Mutational analysis of a nanobody designed against a Streptomyces STAS domain protein

A loop glycine, just beyond the end of a helix, marked the site studied on the target, a STAS domain-containing protein from Streptomyces. Lacking a side chain, it left its backbone open to approach, and a proline two residues further along offered a nonpolar ring. All structures and effects on binding described here were computed, and none was measured.

Target sequence: MSEDPEVLTTVTGEVRVVRVAGEFDFDTAERLVRAFDPREGGGATATVLDLSQVRFADSAFLHALLQARARHLEAGVPLVLAQPAACVVRLLEVTGTTGSFTLAGTVTAAVSAARGVSSDGPTEG

Starting nanobody (VHH) sequence: QLQLVESGGGLVQAGGSMRLSCAASRNVISDVVGWHRQAPGKQRELVAKIYKTSTYYADSVKGRFTISRDNTKNTVYLQMNSLKVEDTAVYYCAAYDFSAQKWYWGQGTQVTVSS

Residues were numbered sequentially along each chain, without an antibody numbering scheme. In the starting model, the binder's Val32 (CDR1), Lys49 and Tyr51 (CDR2) and Phe98 (CDR3) gathered around the glycine, target Gly76, while its Tyr96 and Trp103 (CDR3) met the proline, target Pro78. Each candidate added one mutation to the running best, which was initially the starting design.

(1) The W103A substitution was predicted to reduce affinity for the target severely. In CDR3, the binder's Trp103 had rested against target Pro78, Arg115 and Gly116 and hydrogen-bonded to the backbone of target Ala113 and Ala114. The alanine variant could not be placed reliably on the target. A methyl group presumably could not replace an indole that both bridged two target segments and donated a hydrogen bond.

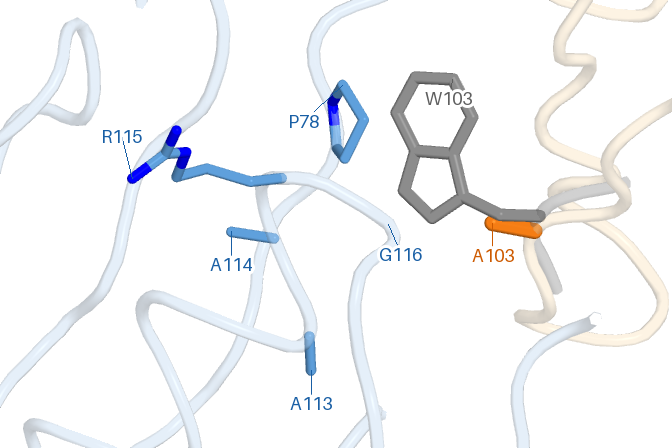
W103A beside target Pro78 and Ala113 to Gly116, with the old side chain in gray, the new one in orange and the target's residues in blue. Dashes in these pictures mark polar contacts in a single prediction; the discussion ignores those that don't recur across predictions.

(2) In the K49Y variant, modelled recognition of the target was far poorer than in the running best. The binder's Lys49 had hydrogen-bonded to the backbone of target Gly76, whereas tyrosine gave no dependable binding geometry. A slender, flexible chain tipped with an amine may have reached that backbone more easily than a rigid ring could.

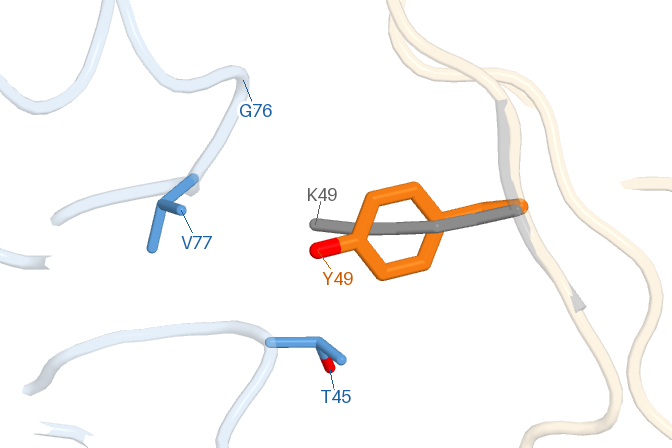
K49Y laid onto the earlier design's pose, with target Thr45, Gly76 and Val77.

(3) Relative to the running best, Y96T was expected to bind much worse. The binder's Tyr96 had lain against target Pro78, and with threonine the arrangement of the complex became uncertain. Aromatic faces pair well with proline rings, and a short, branched side chain probably offered no equivalent surface.

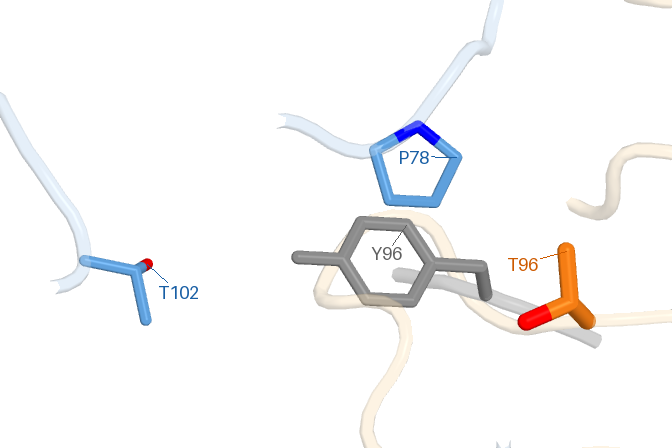
Y96T with target Pro78 and Thr102.

(4) When the binder carried Q101Y, its predicted affinity fell sharply. Its Gln101, in CDR3, had formed a hydrogen bond to target Thr102. No trustworthy placement emerged for the variant, so it could only be conjectured that the ring was too bulky or rigid for this position.

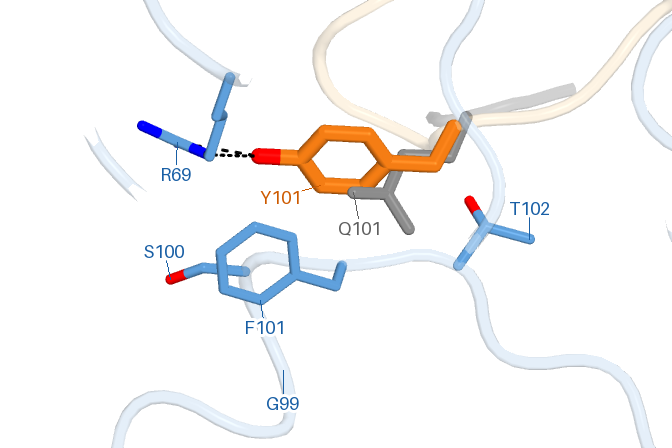
Q101Y with target Arg69 and Gly99 to Thr102.

(5) The computed verdict on Q101L was a probable gain in affinity. The glutamine's hydrogen bond to target Thr102 gave way to nonpolar contact between the binder's Leu101 and target Phe101. Covering hydrophobic surface may have been worth more than a polar bond for which water competes. Q101L was carried forward in the new running best.

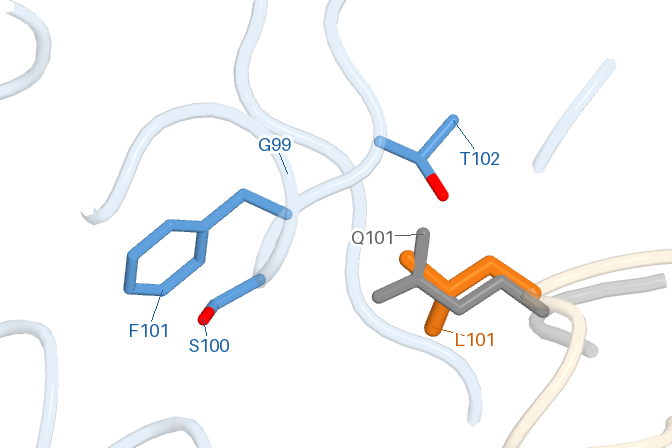
Q101L with target Gly99, Ser100, Phe101 and Thr102.

(6) Under Y96W, predicted binding to the target was impaired. The binder's Trp96 still met target Pro78, as tyrosine had. Elsewhere, binder Phe98 gained contact with target His72, and binder Leu101 touched target Ser100 and hydrogen-bonded through its own backbone to target Thr102. These added contacts did not explain the decline, and tyrosine was retained.

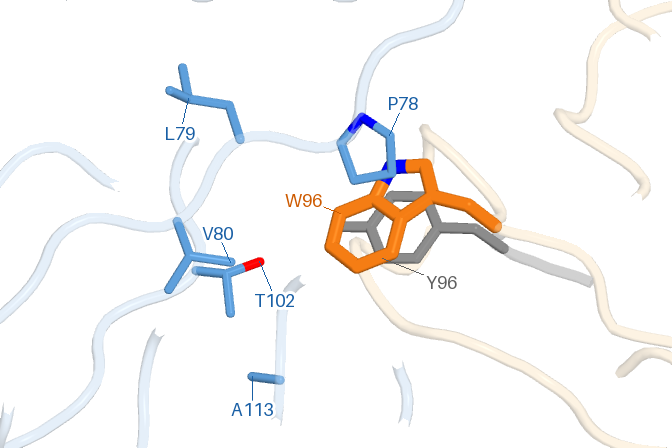
Y96W with target Pro78, Leu79, Val80, Thr102 and Ala113.

(7) The Y51H substitution was predicted to be roughly neutral with respect to affinity. In CDR2, the binder's Tyr51 had hydrogen-bonded to the backbone of target Leu73 and leaned on target Ala75 and Gly76. Histidine kept the bond and the glycine contact while exchanging Ala75 for Glu74, which suggested that another polar aromatic ring could serve at this helix end. The running best kept its tyrosine.

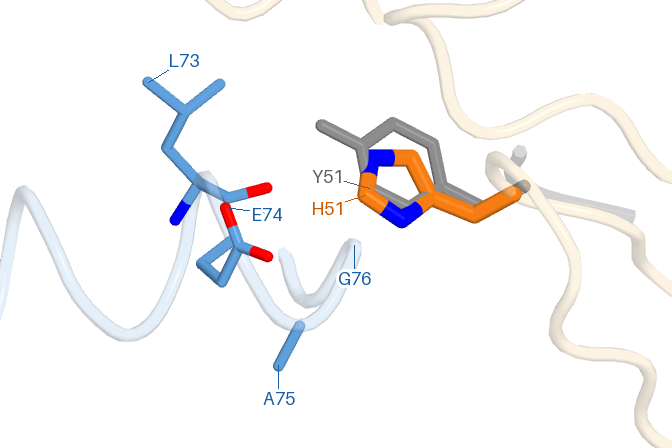
Y51H with target Leu73, Glu74, Ala75 and Gly76.

(8) In the Y51R variant, computed recognition of the target was much weaker than in the running best. No reliable model of the complex was obtained, leaving the fate of the tyrosine's contacts with target Leu73, Ala75 and Gly76 unknown. Since arginine is a capable hydrogen-bond donor, the loss suggested that the shape of the side chain mattered as well.

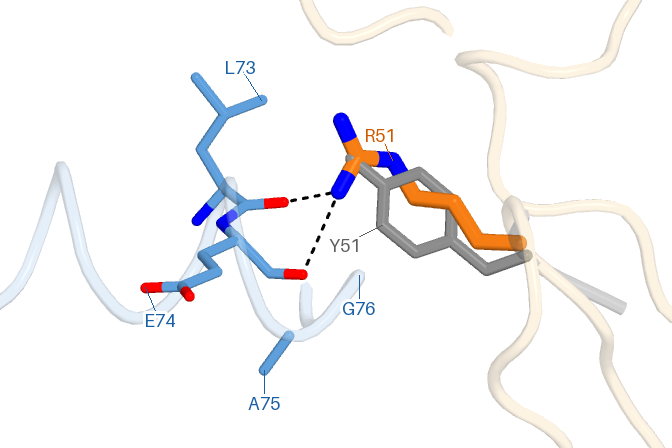
Y51R beside target residues Leu73 to Gly76.

(9) Compared with the running best, Y51S was predicted to bind far less well. The binder's Ser51 hydrogen-bonded to the backbone of target Ala75, but the bond to target Leu73 and the ring's packing were gone. A hydroxyl on so short a side chain apparently could not stand in for a donor carried on a ring.

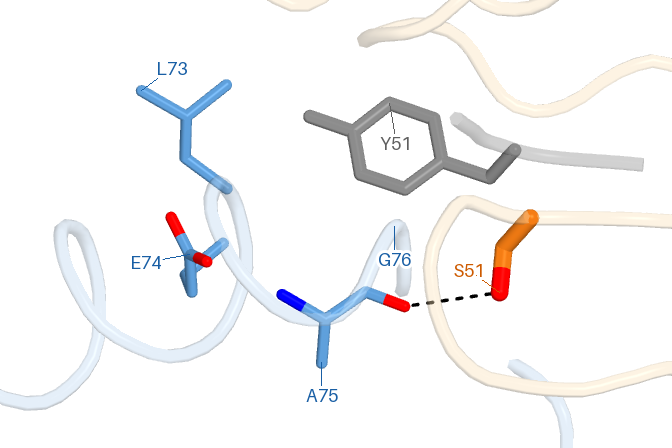
Y51S beside target residues Leu73 to Gly76.

(10) With F98W in the binder, expected affinity for the target fell. Phe98, in CDR3, had nestled against target Leu73, Gly76 and Val77. Tryptophan preserved these contacts and added target His72, while the backbone of binder Leu101 gained a hydrogen bond to target Thr102. The contacts gave no clear cause for the loss, although the larger ring may have fitted less comfortably.

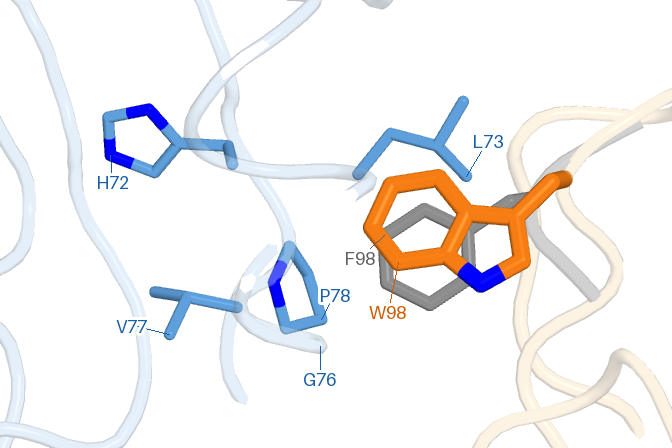
F98W with target His72, Leu73, Gly76, Val77 and Pro78.

(11) The prediction for Y96V was a large loss in affinity. Valine removed the binder's aromatic ring from beside target Pro78, and the variant could not be positioned with confidence. Because threonine, of similar shape, had fared likewise, a short side chain seemed inadequate here whether polar or not.

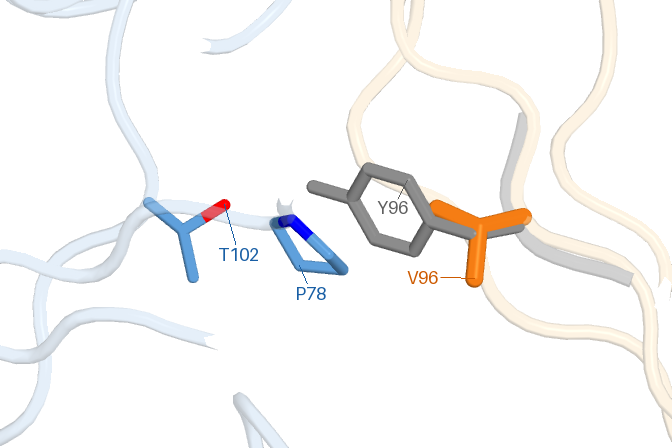
Y96V laid onto the earlier design's pose, with target Pro78 and Thr102.

(12) Modelled binding under V32S was improved. In CDR1, the binder's Val32 had pressed against target Gly76, which serine only grazed, and the backbone of the binder's framework Leu46 gained a hydrogen bond to target Glu14. A smaller, more polar residue may have eased crowding near the glycine and let the nanobody settle differently. V32S joined Q101L in the running best.

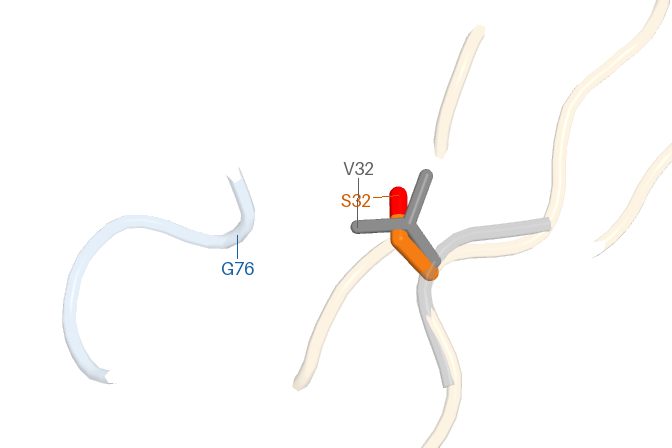
V32S with target Gly76.

(13) The F98Q substitution greatly reduced computed affinity. The binder's Gln98 hydrogen-bonded to the backbone of target His72 and Val77 and still touched Leu73, but it lost the ring's packing against target Gly76 and Val77. Binder Ser32 also gained a bond to the backbone of target Gly76. The new polar bonds seemingly did not repay the loss of a flat hydrophobic face.

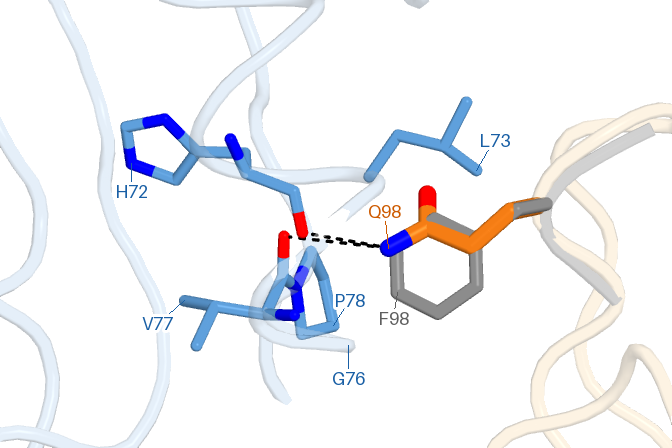
F98Q with target His72, Leu73, Gly76, Val77 and Pro78.

(14) In the Y96L variant, predicted recognition was far below that of the running best. Like tyrosine, the binder's Leu96 touched target Pro78. However, binder Leu101 left target Phe101 for Pro78 and Thr102, and binder Trp103 lost its packing against target Ala114. Hydrophobic contact with the proline thus appeared insufficient, and an aromatic ring at position 96 may also have helped to position its CDR3 neighbors.

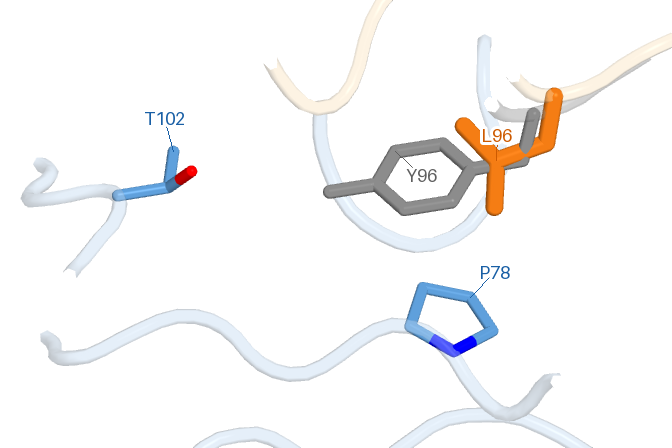
Y96L with target Pro78 and Thr102.

(15) Relative to the running best, L101F was expected to bind much more weakly. The binder's new phenylalanine lay against target Ser100, whereas its leucine had engaged target Phe101. Together with Q101Y, this suggested that aromatic rings were poorly accommodated at this position of the binder.

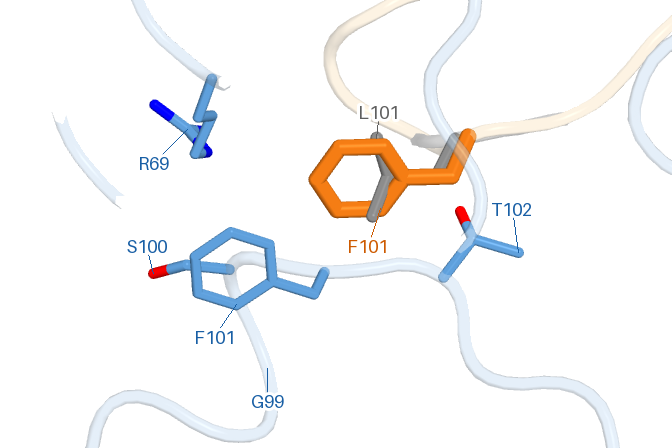
L101F with target Arg69 and Gly99 to Thr102.

(16) When the binder carried L101G, its modelled affinity dropped steeply. Glycine gave up the leucine's contact with target Phe101 and scarcely reached target Thr102, and the bond from the backbone of binder Leu46 to target Glu14 disappeared. Lost packing, perhaps compounded by a more flexible CDR3, was a likely cause.

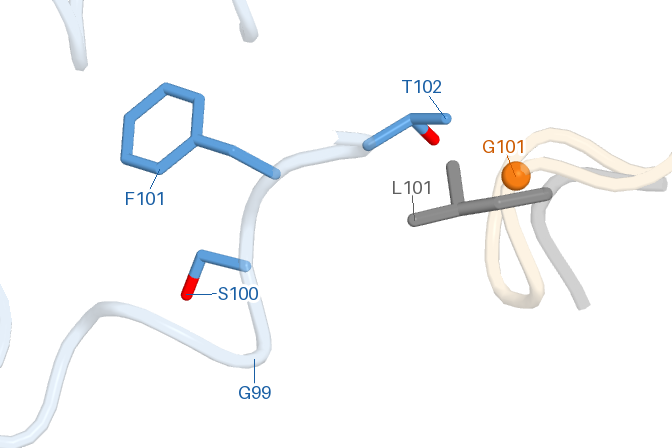
L101G with target Gly99, Ser100, Phe101 and Thr102.

The best design overall was candidate 12, which combined V32S and Q101L. It was predicted to bind far better than the starting nanobody, and its interface was modelled with confidence.

Final sequence: QLQLVESGGGLVQAGGSMRLSCAASRNVISDSVGWHRQAPGKQRELVAKIYKTSTYYADSVKGRFTISRDNTKNTVYLQMNSLKVEDTAVYYCAAYDFSALKWYWGQGTQVTVSS

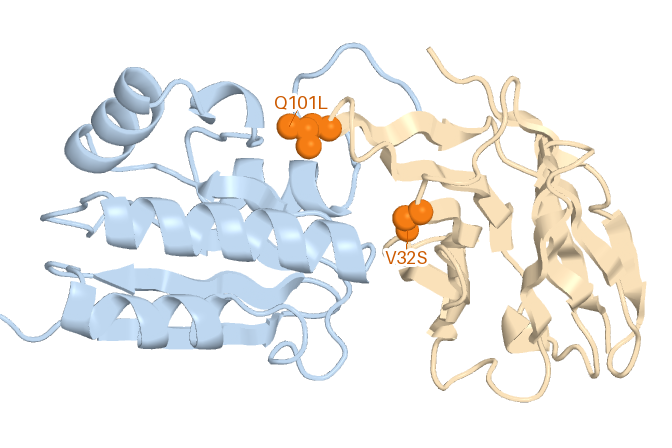
The whole final complex, with the target in pale blue, the binder in pale orange and the side chains that differ from the start as orange spheres.

Taken together, the predictions favored a binder that covered the target's Leu73 to Pro78 stretch with aromatic rings and offered hydrogen bonds to its exposed backbone. In CDR3, this meant Tyr96 against target Pro78, Phe98 over target Leu73, Gly76 and Val77, and Trp103 spanning from the proline to target Ala113 through Gly116. In CDR2, it meant Lys49 at the backbone of target Gly76, and a hydrogen-bonding ring, tyrosine or histidine, at position 51. The binder's Arg44, Leu46, Tyr56 and Trp105 also touched the target, but their contributions were not tested.

Beside this core, the predictions preferred a medium-sized aliphatic side chain, leucine, at binder position 101, facing target Phe101, and a small polar one, serine, at position 32. They disfavored the non-aromatic replacements tried at binder positions 51, 96, 98 and 103, enlargement to tryptophan at 96 or 98, tyrosine at 49, and either an aromatic ring or glycine at 101. Additional contacts did not by themselves raise predicted affinity, which appeared to depend more on each side chain matching the size and shape of the surface it faced.